How does a protein hold on to a surface where greasy and polar side chains sit side by side? It has to cover leucines and isoleucines without leaving the neighbouring histidines, glutamines and backbone groups short of hydrogen-bond partners. That is the problem posed by our target, a DUF4376 domain-containing protein from Rhodobacterales. Every structure and every effect on binding here is computed, and none is measured.

Here is the target: MSQIDLSALITATQKQESNRLSARDALAQLRWQHETAGLILADGQHIATTRESQSQIANAAMGVQAGLITDPMPWKTLQGWTEFSPVSLLDMATQVSAHVRACFAAERAISAQLEISEDPAALDLQAAFAQALAAGS

And here is the starting binder, a nanobody: QVQLQESGGGLVQAGGSLRLSCAASGTILSPGMKGWYRQAPGKEREFVATIDTGGRTSYADSVKGRFTISRDNAKNTVYLQMNSLKPEDTAVYYCAVFEGGDLEPDYWGQGTQVTVSS

Predicted starting complex, target first:
Amino acid sequence: MSQIDLSALITATQKQESNRLSARDALAQLRWQHETAGLILADGQHIATTRESQSQIANAAMGVQAGLITDPMPWKTLQGWTEFSPVSLLDMATQVSAHVRACFAAERAISAQLEISEDPAALDLQAAFAQALAAGS
Amino acid sequence: QVQLQESGGGLVQAGGSLRLSCAASGTILSPGMKGWYRQAPGKEREFVATIDTGGRTSYADSVKGRFTISRDNAKNTVYLQMNSLKPEDTAVYYCAVFEGGDLEPDYWGQGTQVTVSS
Repeated sequence: MSQIDLSALITATQKQESNRLSARDALAQLRWQHETAGLILADGQHIATTRESQSQIANAAMGVQAGLITDPMPWKTLQGWTEFSPVSLLDMATQVSAHVRACFAAERAISAQLEISEDPAALDLQAAFAQALAAGS
Repeated sequence: QVQLQESGGGLVQAGGSLRLSCAASGTILSPGMKGWYRQAPGKEREFVATIDTGGRTSYADSVKGRFTISRDNAKNTVYLQMNSLKPEDTAVYYCAVFEGGDLEPDYWGQGTQVTVSS
């Protein structure tokens, strides 16, 4: 018998890779939750950031840039219906874009940690994500 | 099951201060927003403050400069520091958690009474 049980080593490697894949799936889910959880704009307005809302914001910003939206638009916020001027729509799109980019940057950073980790299951993804998101703000 | 428990309410003189706490028990999977609402007798429940996942805050105009929302993620707790209290702040204060990413809270606490005497 060898001094090292190759069967046990292969099994441990397979378990480590299974844990890495599971951690990456959980990380992607966590990024989606942060991305879509809503955003408080710099002026204090609380808006939804669902994928549908992100698309509507992007379309409104494109409409402003194309000269198709020249008057304030009604927008649903947590505080109720309000109006966003064309300038405010562009500012909202900028803030939402920054939020989404920060979420994906956090996922990328933690994914790099998972790639080199010898114990992927030990990483506290929620704490790591919150920390990475705060660092990128 | 998520359960929210408010504490820190009570009777206080006008100009006084109170600090409300809301501790969540059970599993909270969403990093969602947290907030405070209040309901005075005979009135509809109204927004007071929210804090998002990045720590940004939003306040009702009636409380800006007097109330401060904060969160302690390690303790899964949200706070409302209420200073310069006025009789019109008298209400039941509710903690709220937003899980689904929409603009409606998914979970509410039981409420804590705040009474401000003149």

Numbering runs sequentially along each chain, with no antibody scheme. At the outset, the binder's CDR1 lies against target His34 and His46, its CDR2 follows a strand at target Ile40, and its CDR3 and framework meet a loop at target Leu78. Each mutant is built on the running best, and replacements always refer to the binder.

As a result of Leu103 to Ile in CDR3, predicted affinity is neither gained nor lost. Leucine rests against target Ile47, Ala48, Lys76, Thr77 and Leu78; isoleucine keeps the last three and trades the others for His46. The patch seems to tolerate either hydrophobic shape, and the start remains the running best.

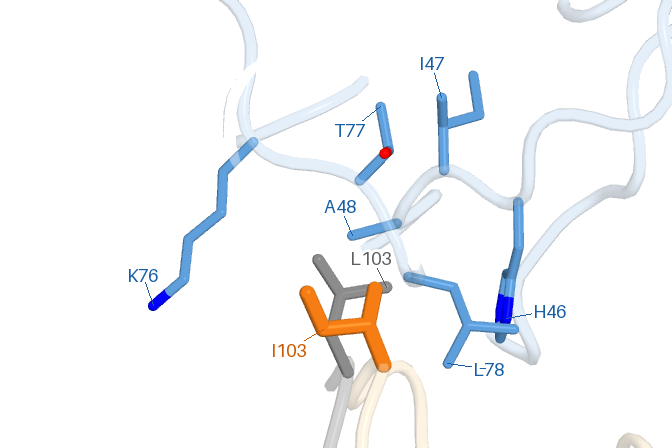
Leu103 to Ile near target His46 and Leu78, with the old side chain gray, the new one orange and target residues blue. Each close-up shows one of several predicted models, with close polar atoms joined by dashes; the text goes by what most predictions agree on, which may be fewer bonds.

Consider Leu29 to Ile, Ile51 to Leu and Gly101 to Ser, one in each CDR. Modelled affinity is neither raised nor lowered. Ile29 gains a backbone hydrogen bond to target Gln126, position 51 still only grazes target Ile40, and Ser101 loses glycine's faint contacts. These are mild changes at the rim, and we leave them behind.

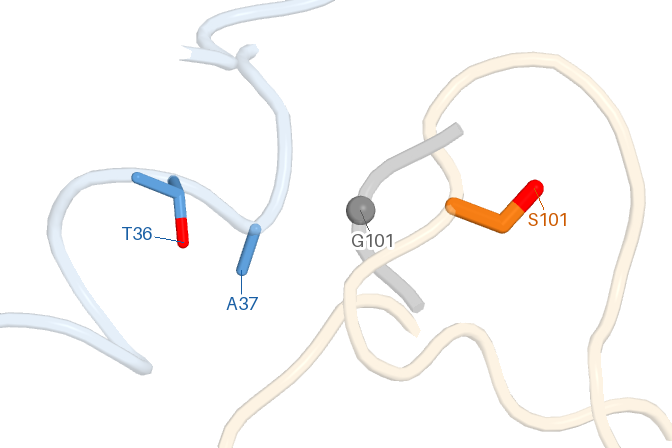
Gly101 to Ser beside target Thr36 and Ala37.

Given Leu29 to Arg and Arg56 to Tyr, the mutant is expected to fall far short of the running best. Leu29 only brushes target Gln126, while Arg56 lies on target Ile40. The mutant cannot be placed reliably on the target, so we discard it without knowing which replacement does the harm.

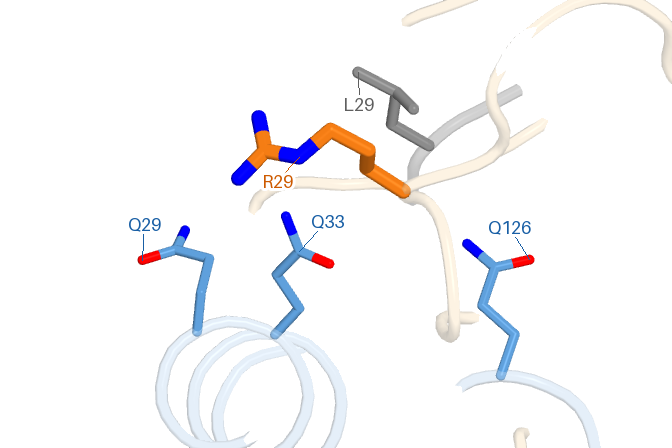
Leu29 to Arg near target Gln29, Gln33 and Gln126.

With Pro31 to Ala in CDR1, computed affinity is essentially unchanged. Alanine keeps proline's contact with target His34 and adds Gln33. The ring appears dispensable here, but removing it offers no advantage, so the start stands.

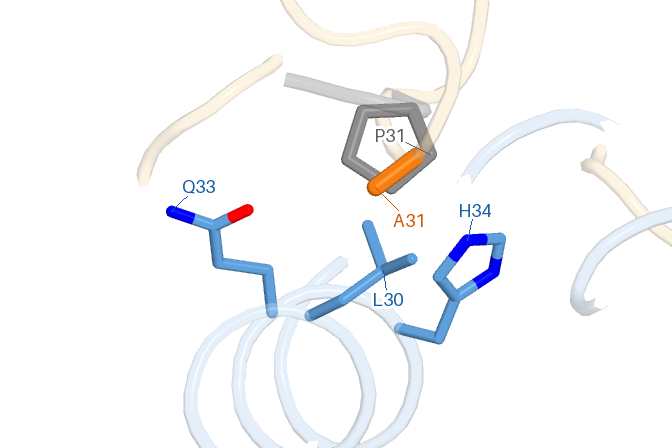
Pro31 to Ala by target Leu30, Gln33 and His34.

Take Ser30 to Tyr, Ser58 to His and Leu103 to Pro. Predicted affinity is lowered, and the mutant is dropped. It has no dependable bound structure, but we can see what is at risk. Ser30 is marginal, whereas little Ser58 hydrogen-bonds to target Gln79 and the Gly44 backbone, and Leu103 covers the patch by target Leu78. Histidine may be too bulky, or proline may distort CDR3.

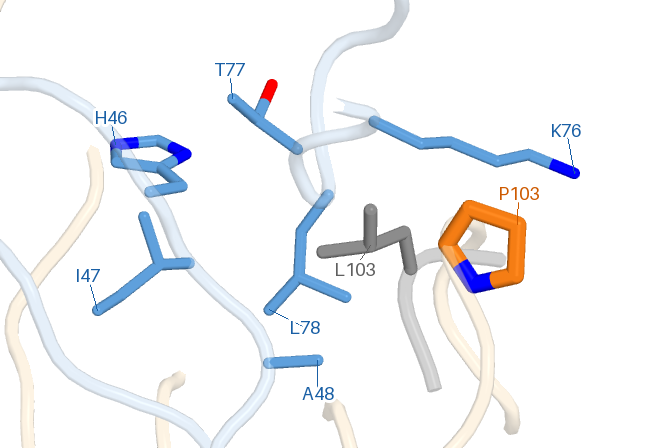
Leu103 to Pro among target Ile47, Ala48 and Leu78.

Given Pro31 to Leu, Met33 to Pro and Gly54 to Arg, the mutant is expected to surpass the running best by a wide margin. Leu31 reaches beyond target His34 to Leu30, Phe129 and Ala130, and its backbone hydrogen-bonds to His34. Pro33 gives up methionine's contacts with target Gly38 and Ile40 to sit against Ala37 and His46, while binder Thr50 gains a hydrogen bond to that histidine. Arg54 only skims target Leu39 and His99. A closer fit of CDR1 is a plausible explanation, though the three arrive together. This becomes the running best.

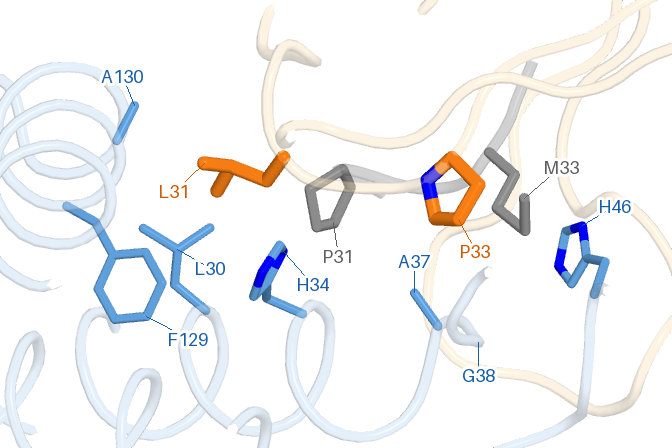
Pro31 to Leu and Met33 to Pro, with target His34, Ala37, His46 and Phe129.

As a result of Thr27 to Asn and Leu31 to Ile, both in CDR1, predicted affinity is lost. Position 27 drops its backbone hydrogen bond to target Gln126. Isoleucine, branching nearer the backbone, holds target Leu30 and His34 but misses Phe129 and Ala130. Either loss could matter, and neither replacement is kept.

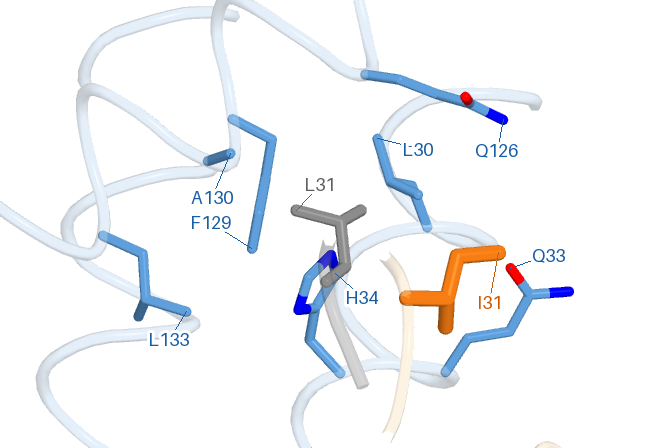
Leu31 to Ile near target Leu30, His34 and Phe129.

Consider Leu31 to Val with Pro33 to Met. Relative to the running best, modelled affinity is lowered. The shorter valine loses target Phe129, Ala130 and the hydrogen bond to His34, while methionine leaves Ala37 and returns to Gly38 and Ile40. We cannot separate the two effects, and we retain Leu31 and Pro33.

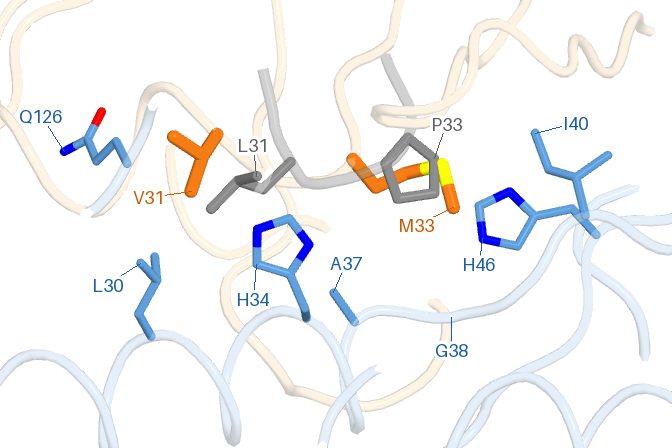
Leu31 to Val and Pro33 to Met, with target His34, Ala37, Ile40 and His46.

Given Ile51 to Met, Asp52 to Ile and Arg56 to Tyr, all in CDR2, the mutant is expected to fall well below the running best. No trustworthy binding arrangement emerges. In the running best, Ile51 is peripheral, Asp52 touches target Ile40, and Arg56 hydrogen-bonds to the Ile40 backbone and target Gln95. Less polar side chains may serve this strand poorly. We reject Tyr56 again, though again in company.

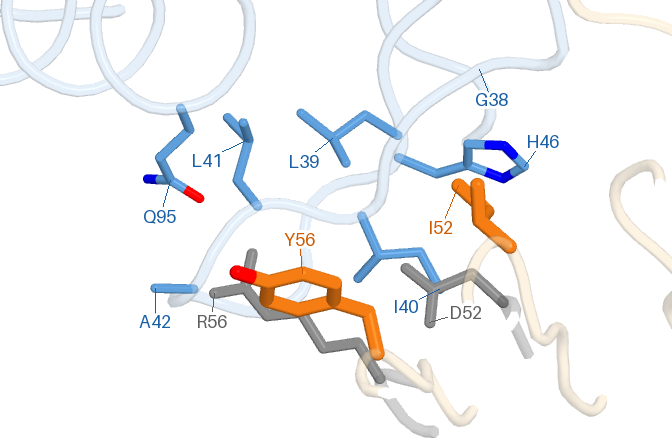
Arg56 to Tyr and Asp52 to Ile along target Ile40, Leu41 and Ala42.

With Pro33 to Met and Asp52 to Pro, a great deal of predicted affinity is lost. The placement is too uncertain to read new contacts. The old residues meet target Ala37, His46 and Ile40, and a proline at 52 could bend CDR2 away from that strand. The running best stands.

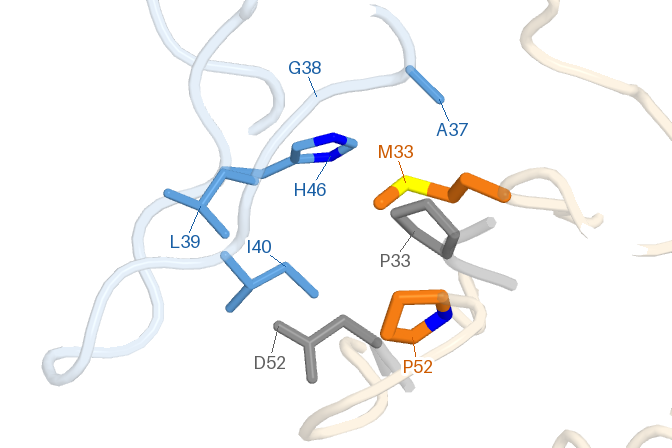
Pro33 to Met and Asp52 to Pro near target Ala37, Ile40 and His46.

Now consider Ile28 to Lys and Gly32 to Ser in CDR1. Computed affinity is raised. Yet Lys28 loses a backbone hydrogen bond to target Gln126, and Ser32 has no lasting contact. Their neighbours shift: binder Ser30 now bonds to Gln126 and binder Asp52 to the target Ile40 backbone, while binder Leu31 and Pro33 lose some contacts. The benefit may be indirect, through loop shape. Both replacements enter the running best.

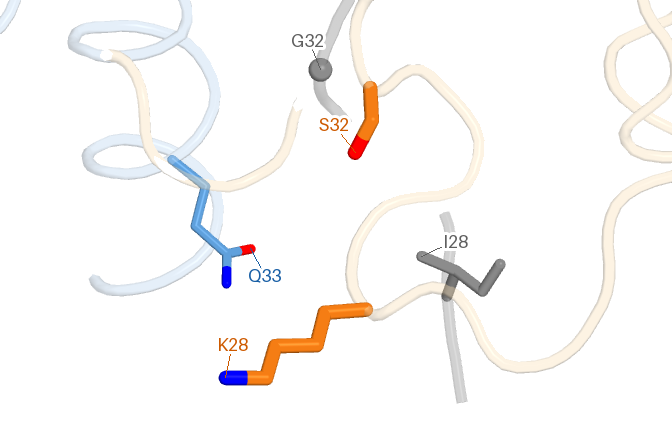
Ile28 to Lys and Gly32 to Ser near target Gln33, with the old binder laid onto the new pose.

Given Lys34 to Ala, at the end of CDR1, the mutant is expected to surpass the running best. Neither side chain steadily touches the target. Elsewhere, binder Pro33 regains target His46, Thr50 meets target Leu78, and Arg54 bonds to the target Leu133 backbone, although binder positions 29 and 30 lose contacts. Perhaps removing a long, charged side chain lets the loops settle. We carry Ala34 forward.

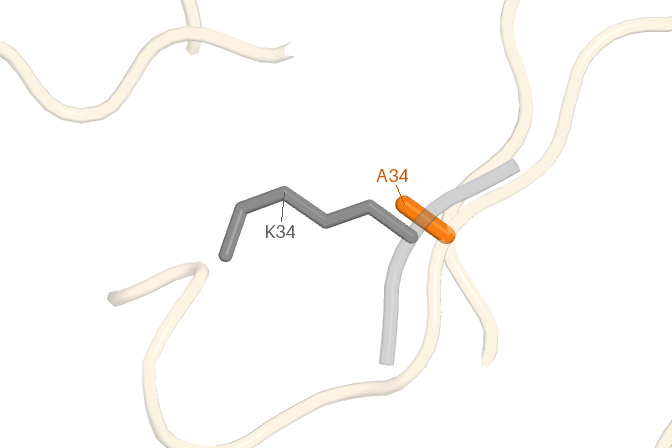
Lys34 to Ala, with no target residue close enough to be drawn.

As a result of Arg54 to Gly in CDR2, predicted affinity is neither gained nor lost. Arginine hydrogen-bonds to target His99 and the Leu133 backbone, and glycine gives up both. The contacts do not explain this indifference, though ordering and desolvating an arginine may cost what its bonds repay. Arg54 stays, but Leu31 and Pro33 now look the likelier sources of the earlier gain.

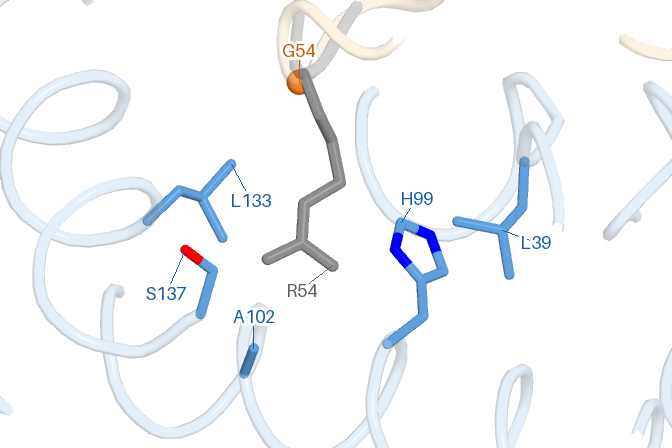
Arg54 to Gly near target His99 and Leu133.

Consider Pro33 to Leu alone. Modelled affinity is sharply lowered. Leucine keeps target Ala37 and His46 and even adds Gly38, while binder Arg54 loses its hydrogen bonds, which have just appeared dispensable. More likely, this spot needs proline's compactness or its restrained backbone, a reading that also fits the methionine mutants. Proline stays.

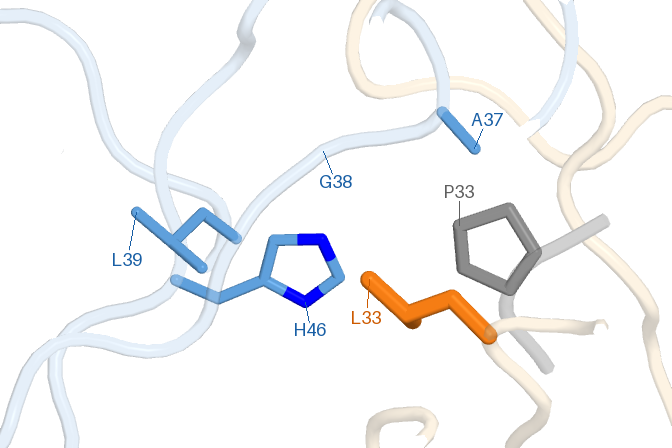
Pro33 to Leu against target Ala37, Gly38 and His46.

Given Leu103 to Gln, the mutant is expected to fall far short of the running best. Glutamine leaves target His46, Ile47 and Leu78 for Lys76 and Thr77, keeping only Ala48, and binder Phe47 and Thr50 also lose Leu78. A polar amide apparently breaks up a hydrophobic cluster that leucine or isoleucine can sustain. We keep leucine.

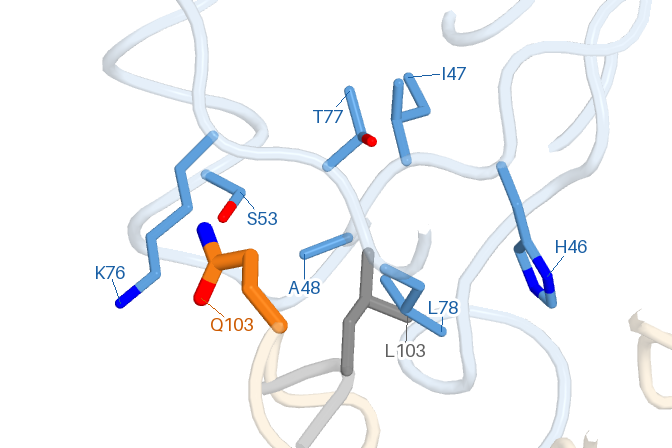
Leu103 to Gln among target His46, Ile47, Lys76 and Leu78.

The best design overall is therefore the mutant that introduces Ala34. It carries Lys28, Leu31, Ser32, Pro33, Ala34 and Arg54, and it is predicted to bind far better than the start, with a confidently modelled interface.

Its sequence is: QVQLQESGGGLVQAGGSLRLSCAASGTKLSLSPAGWYRQAPGKEREFVATIDTRGRTSYADSVKGRFTISRDNAKNTVYLQMNSLKPEDTAVYYCAVFEGGDLEPDYWGQGTQVTVSS

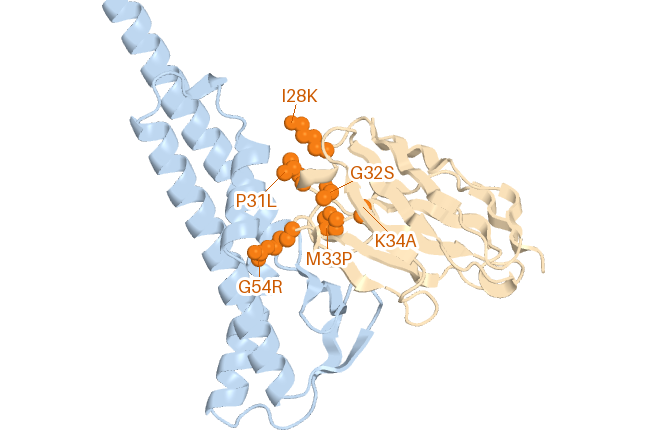
The final complex, target pale blue and binder pale orange, with side chains that differ from the start as orange spheres.

So what does this target want? The predictions favor a hydrophobic cluster around target Leu78, supplied by binder Phe47, Thr50, Phe98 and a leucine or isoleucine at 103. They favor proline at binder 33, against target Ala37 and His46, and alanine over lysine beside it. Leucine at 31 and the Lys28 and Ser32 pair accompany gains, but none is tested alone, and Leu31 has no steady contact in the final model.

Around this core, the modelled interface uses polar partners: binder Asp52 and Arg56 for the target Ile40 backbone, Thr50 for target His46, Ser58 for target Gly44 and Gln79, and Glu104 for a salt bridge to target Lys76. Arg54 appears optional. The predictions argue most clearly against glutamine at 103 and leucine at 33, and more tentatively against replacing the polar residues at 52, 56 and 58.